# Mutating a minibinder against a bacterial peptidase A2 domain

The binder covers a patch on a bacterial peptidase A2 domain-containing protein where a helix bearing nonpolar side chains lies near a loop and strand with exposed backbone. All structures and binding outcomes here are computational predictions, not measurements.

Target: MPIYNGHFVENLPAGGQRPSPTMLAALGPVLAVSVSIPQALAAFNTSQQLPLPSPITGLALIDTGATRSCVHAPIMSNLGVNPIGAVTSGTPAGQVLHSLYPAHFTFPATNIEIDFTSVVGVDLSGQIINGQQLIALIGRDVLSIGILVYNGTTGTFSFAM

Starting binder: SVQVYVHRDYVLRIDGDIVTLADIEKGKIKKVKVKKKSEIKSLARSEASGEDLEKLIEIVDRL

A model of the two together, with the target as the first chain:
Amino acid sequence: MPIYNGHFVENLPAGGQRPSPTMLAALGPVLAVSVSIPQALAAFNTSQQLPLPSPITGLALIDTGATRSCVHAPIMSNLGVNPIGAVTSGTPAGQVLHSLYPAHFTFPATNIEIDFTSVVGVDLSGQIINGQQLIALIGRDVLSIGILVYNGTTGTFSFAM
Amino acid sequence: SVQVYVHRDYVLRIDGDIVTLADIEKGKIKKVKVKKKSEIKSLARSEASGEDLEKLIEIVDRL
């Protein structure tokens, strides 16, 4: 079972570095993710000598509050993948409609790959975490098949799946 | 423009009048030219739901 161990770094007054509990609390548990076309489309394009779009890399946030995993919707448009459905969610301001997309996620740090039948398209514009663009949310659909340990006292987290 | 939909192991590609349906699991590809199938082209111009996409797959499979 591959394990990702993550933390943000803070500098010590006397020199050296340690995990930052404050940054983990402020920014959340993130890891690199690469988003690409679904496996079925990749196989189809290869069989038809059509090009494979380059994967798009950014950050994924582990989000226990999300029922389903999400992708920044313009990523899917740039990959040339149309929506395959929609879902509504309630907010204090009313119902919000989100498109559903098939997508392939790769986590470079562990080489884990997930080929999603669907993910929720959301707007993550302007979500920059420590200088990097947030492009995905990892919801309970993924977390339910793994182990998440969030240690706020040390400023570290681990995700195994 | 070209419209691409992926539902599980099915790929539906709509390129003008040419509709390609591929079943990747079974390795089957069906390609048809559609001039008067406005239902197929109408779905290609809207955001398809999963139910609409399954209906479109059934229509193309029967051609």

Initially, the binder's sheet covers target Ala40, Leu41 and Phe44 on that helix, while its backbone hydrogen-bonds to target Asn82, Ile84 and Gly85. Each mutant is made from and compared with the baseline, the best design so far.

## p.Tyr5His and p.Ile24Val

Binder Tyr5, in the first strand, rests against target Asn82, and binder loop residue Ile24 meets target Ala40 and Phe44. What happens when both shrink?

The mutant scores far below the baseline and sits differently. His5 only grazes target Gln39 and Asp115, and Val24 has no lasting contact. Either loss could be responsible.

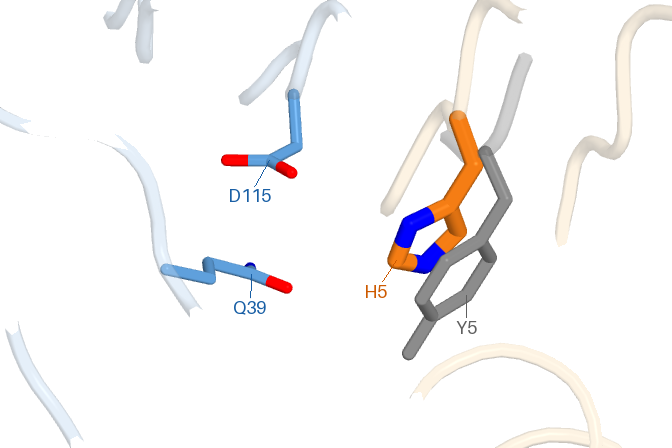
p.Tyr5His near target Gln39 and Asp115 (blue), old side chain gray and new orange, with the old binder overlaid on the new pose. These views use one predicted model apiece and draw its polar contacts as dashes; a bond that most other predictions lack is treated as absent in the text.

## p.Val11Met and p.Lys31Tyr

Binder Val11, in the second strand, nestles among target Ala40, Leu41 and Phe44, while fourth-strand Lys31 brushes target Gln48. How do methionine and tyrosine fare?

Predicted affinity is far lower, and no reliable pose emerges. Methionine may be too long for the site, though the two mutations cannot be separated.

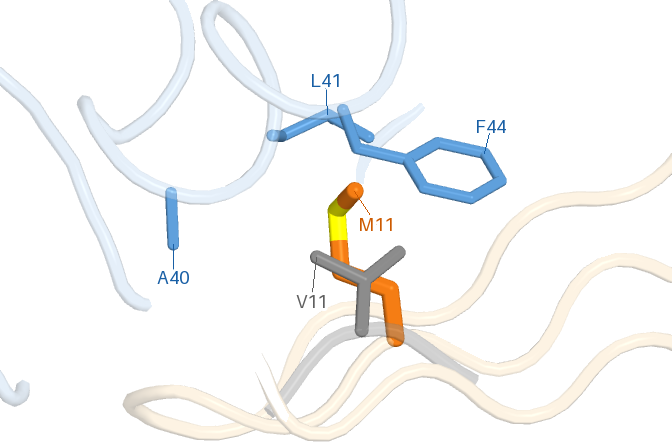
p.Val11Met overlaid on the earlier pose, with target Ala40, Leu41 and Phe44.

## p.Val11Tyr

Does an aromatic ring suit binder Val11's place among target Ala40, Leu41 and Phe44?

The calculation strongly disfavors it and cannot place the binder with confidence. A space that fits valine probably cannot hold tyrosine.

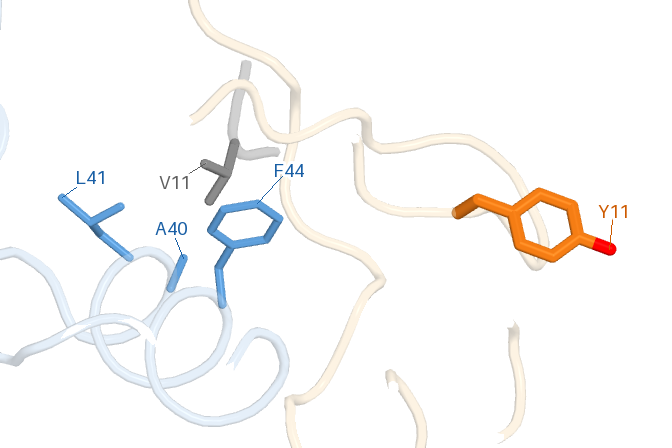
p.Val11Tyr overlaid on the earlier pose, with target Ala40, Leu41 and Phe44.

## p.Val4Tyr

Binder Val4, in the first strand, touches target Leu41 and pairs its backbone with target Asn82. What does tyrosine do here?

The mutant is predicted to bind far more weakly, with no dependable pose. The ring's bulk may make the backbone pairing harder to achieve.

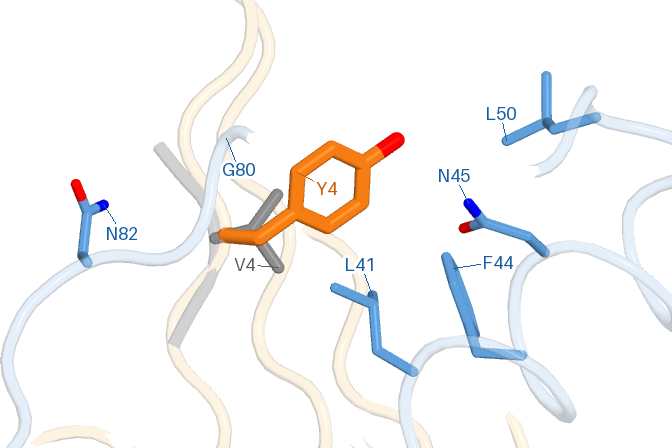
p.Val4Tyr with target Leu41, Phe44, Asn82 and neighbors.

## p.Arg8Glu

Binder loop residue Arg8 skims target Ala40 and Thr117. Does reversing its charge matter?

Predicted affinity is essentially unchanged, and the baseline stays. Glu8 makes the same faint contacts, suggesting that the sign of the charge matters little here.

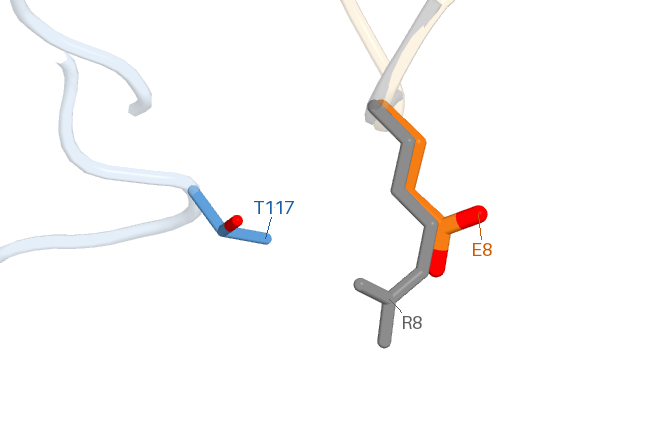
p.Arg8Glu beside target Thr117.

## p.Tyr5Arg and p.Ala48Ser

Binder Tyr5 lies against target Asn82, and binder loop residue Ala48 bonds backbone to backbone with target Gly85. What follows when both become more polar?

The modelled interaction gets weaker and the pose changes. Arg5 just reaches target Asp115, and Ser48 holds no contact. Both mutants lacking Tyr5 shift, hinting that its ring positions the binder, but neither isolates it.

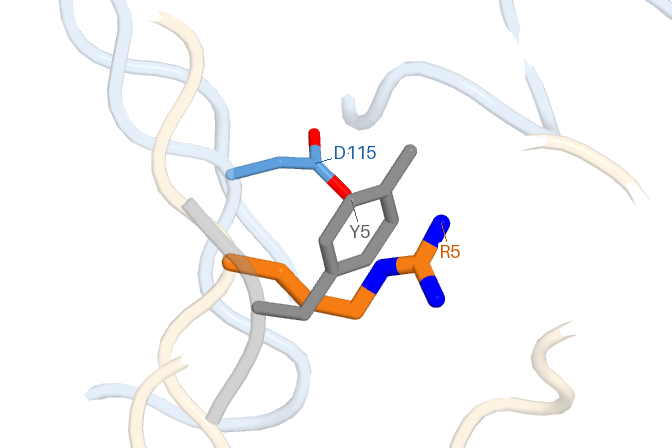
p.Tyr5Arg near target Asp115, with the old binder overlaid on the new pose.

## p.Gln3Glu

Binder Gln3, in the first strand, hydrogen-bonds to target Asn82. How does an acid of similar shape compare?

It is favored by the calculation, and p.Gln3Glu enters the baseline. Glu3 leans on Asn82 without that bond. Binder Tyr5 and His7 now reach target Ile84 as binder Leu53 leaves it, and binder Arg13 meets target Leu50. The gain may come from this resettling.

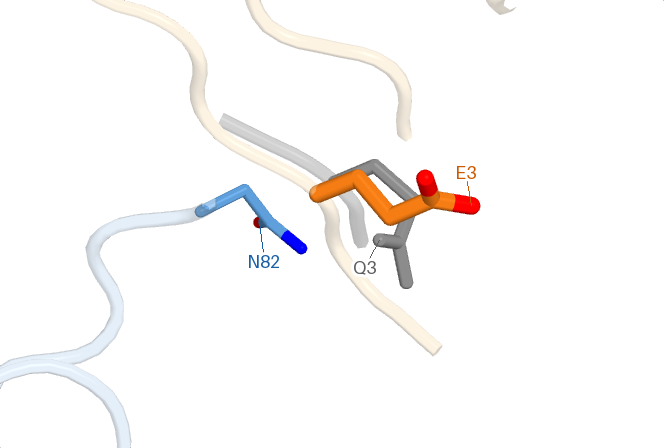
p.Gln3Glu beside target Asn82.

## p.Ala22Gly

Binder Ala22, in the third strand, sits against target Phe44. What does removing its methyl group do?

The mutant scores below the baseline. Gly22 scarcely reaches the ring, although binder Ile29 now touches it. Glycine probably gives up nonpolar contact and may loosen the strand.

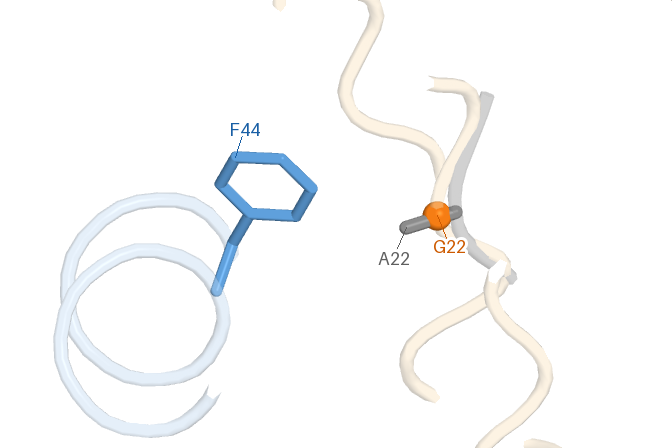
p.Ala22Gly beside target Phe44.

## p.Val4Thr and p.Ala44Leu

Binder Val4 engages target Leu41 and Asn82, while Ala44, in the binder's first helix, lightly touches target Pro83 and Ile84. What comes of threonine and leucine together?

Predicted affinity is much lower. Thr4 keeps valine's contacts, but Leu44 finds no stable partner. Binder Ala48 recovers a backbone bond to target Gly85, absent in the baseline, while binder Glu3 leaves Asn82 and binder Tyr5 and His7 leave Ile84. The bulkier leucine is the likelier cause, by inference only.

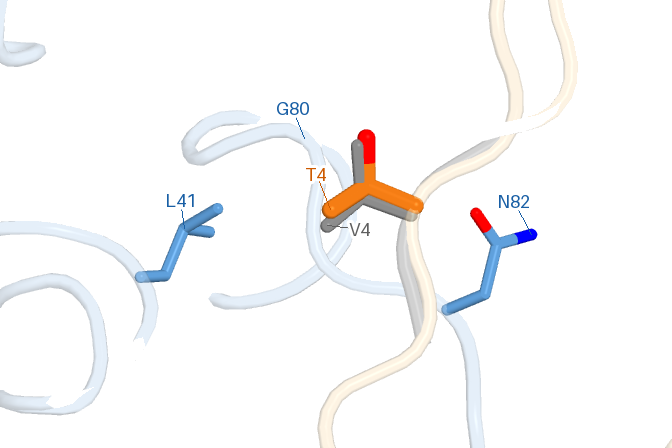
p.Val4Thr with target Leu41, Gly80 and Asn82.

## p.Val4Thr and p.Ala48Val

In the baseline, binder Val4 meets target Leu41 and Asn82, and binder Ala48 has no persistent contact. What if Thr4 is paired with Val48?

The modelled interaction gets stronger, and both mutations are carried forward. Thr4 preserves valine's contacts and Val48 gains none, so neither directly explains the result. Elsewhere, binder Lys55 lies against target Ile84 and bonds to its backbone, and binder Ile29 meets target Phe44. These gains may outweigh contacts lost by binder Glu3, His7 and Arg13.

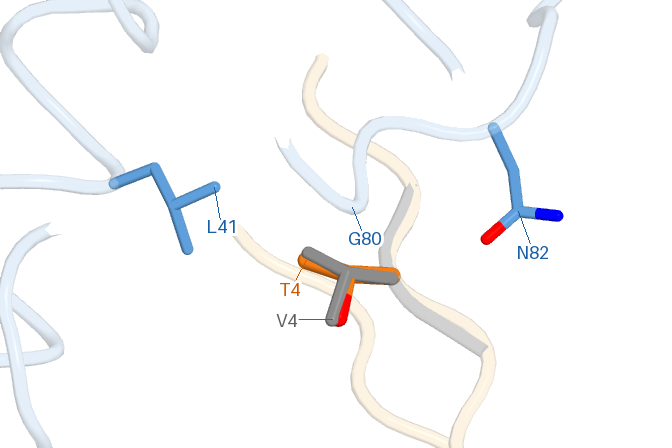
p.Val4Thr beside target Leu41, Gly80 and Asn82.

## p.Thr4Tyr and p.Arg8Thr

Binder Thr4 holds target Leu41 and Asn82, and binder Arg8 grazes target Ala40 and Thr117. How does enlarging the first and shortening the second turn out?

The pair is strongly disfavored by the calculation. Both positions keep their contacts, and Tyr4 adds target Phe44. Despite other new contacts, binder Ile29 loses Phe44 and binder Lys55 releases target Ile84. Given p.Val4Tyr, the ring's bulk is the likely problem.

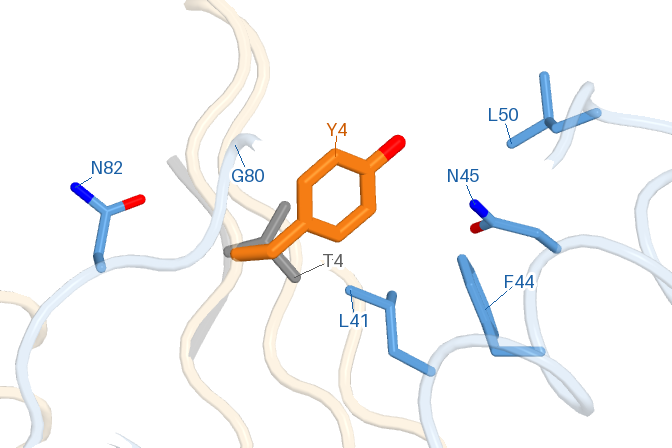
p.Thr4Tyr with target Leu41, Phe44, Asn82 and neighbors.

## p.Arg8Val and p.Arg62Lys

Binder Arg8 skims target Ala40 and Thr117, while Arg62, in the binder's second helix, covers target Gly85. What happens when both arginines are replaced?

The mutant is predicted to bind far more weakly. Val8 brushes only Thr117, and Lys62 disengages. The binder also loses Lys55's backbone bond to target Ile84 and some contact with target Leu41 and Phe44. Lysine may lack the reach, or valine may strain the loop.

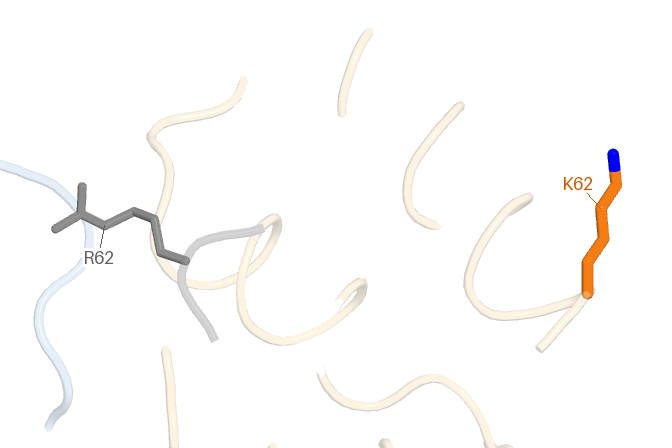
p.Arg62Lys, with the old binder overlaid on the new pose and no target residue close enough to draw.

## p.Asp9Val

Binder loop residue Asp9 makes only glancing contact with target Ala40. Does a nonpolar side chain suit it?

The mutant scores far below the baseline and has no trustworthy pose. So faint a contact cannot explain this. Aspartate often supports turns that branched valine fits poorly, so the binder's own shape may suffer.

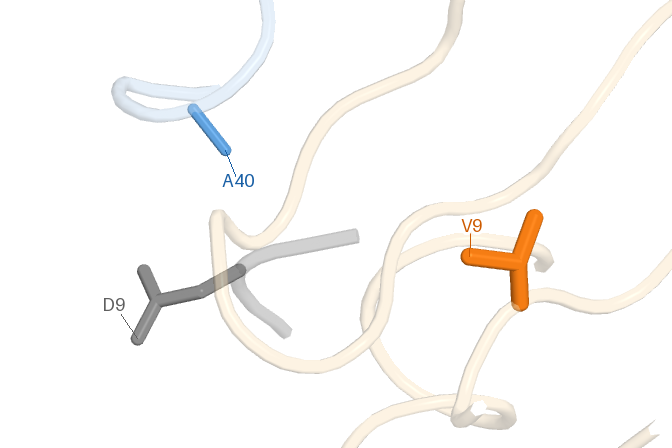
p.Asp9Val overlaid on the earlier pose, with target Ala40.

## p.Arg8Lys

What if binder Arg8, at the fringe of target Ala40 and Thr117, keeps its charge as lysine?

The mutant scores about level with the baseline, which stays. Lys8 makes the same light contacts, consistent with a site that accepts long, charged side chains.

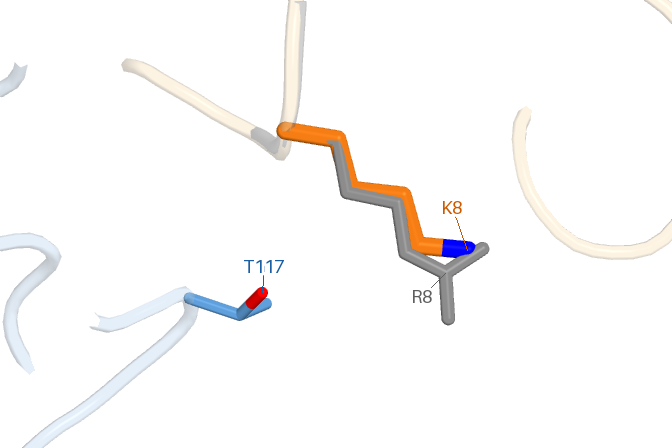
p.Arg8Lys beside target Thr117.

## p.Arg8Val and p.Val11Phe

Binder Arg8 borders target Ala40 and Thr117, and binder Val11 sits among target Ala40, Leu41 and Phe44. What does more nonpolar surface bring?

The modelled interaction gets far weaker, leaving no reliable pose. Crowding by Phe11 would match the tyrosine result, though Val8 may contribute.

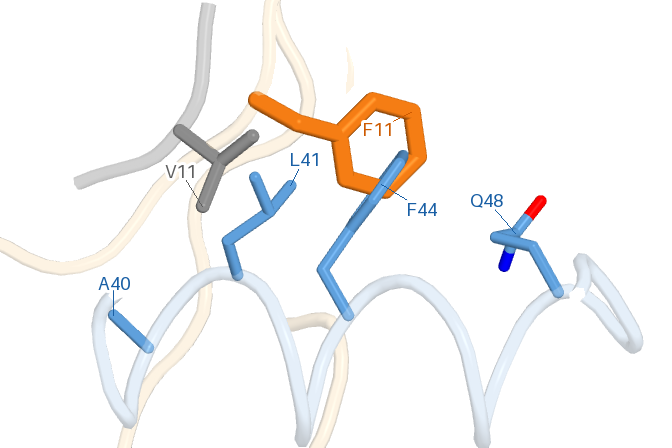
p.Val11Phe overlaid on the earlier pose, with target Ala40, Leu41 and Phe44.

## p.Thr4Val

Binder Thr4 touches target Leu41 and pairs with target Asn82. Does restoring valine change anything?

Predicted affinity is about the same, and Thr4 stays. The contacts match, suggesting that shape matters more than the hydroxyl. This points to p.Ala48Val as the source of the earlier gain.

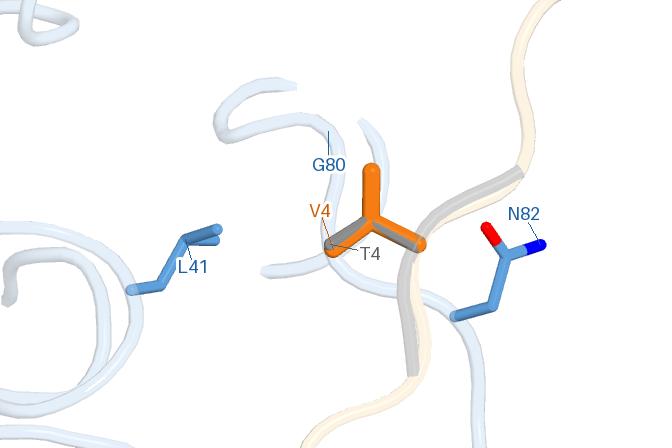
p.Thr4Val with target Leu41, Gly80 and Asn82.

## The resulting design

The best design carries p.Gln3Glu, p.Val4Thr and p.Ala48Val. It is predicted to bind far more tightly than the start, with a confidently modelled interface.

Final binder: SVETYVHRDYVLRIDGDIVTLADIEKGKIKKVKVKKKSEIKSLARSEVSGEDLEKLIEIVDRL

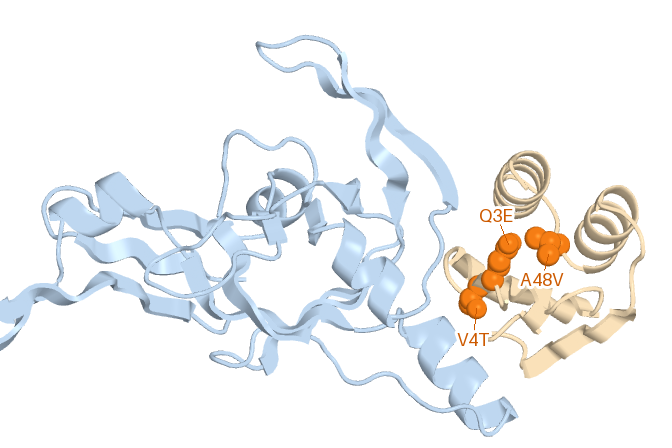
The final complex, target pale blue and binder pale orange, with side chains that differ from the start as orange spheres.

## What this target wants

The predictions favor compact side chains facing the target helix: valine or threonine at binder position 4, its backbone paired with target Asn82, and valine at 11. Binder Val6 adds nonpolar contact with target Pro38, Leu41 and Pro102, while binder Arg13, Thr20, Ala22, Ile24 and Ile29 surround target Phe44.

Binder Tyr5, Lys55 and Ile59 cover target Ile84, and binder Arg62 covers target Gly85. Binder Glu3 and Val48 appear to help indirectly, and position 8 accepts either charge.

The predictions disfavor aromatic rings at binder positions 4 and 11, glycine at 22 and valine at 9. Replacing Tyr5, Ile24, Ala44 or Arg62, or placing valine at 8, also looks risky, though that evidence comes only from paired mutations.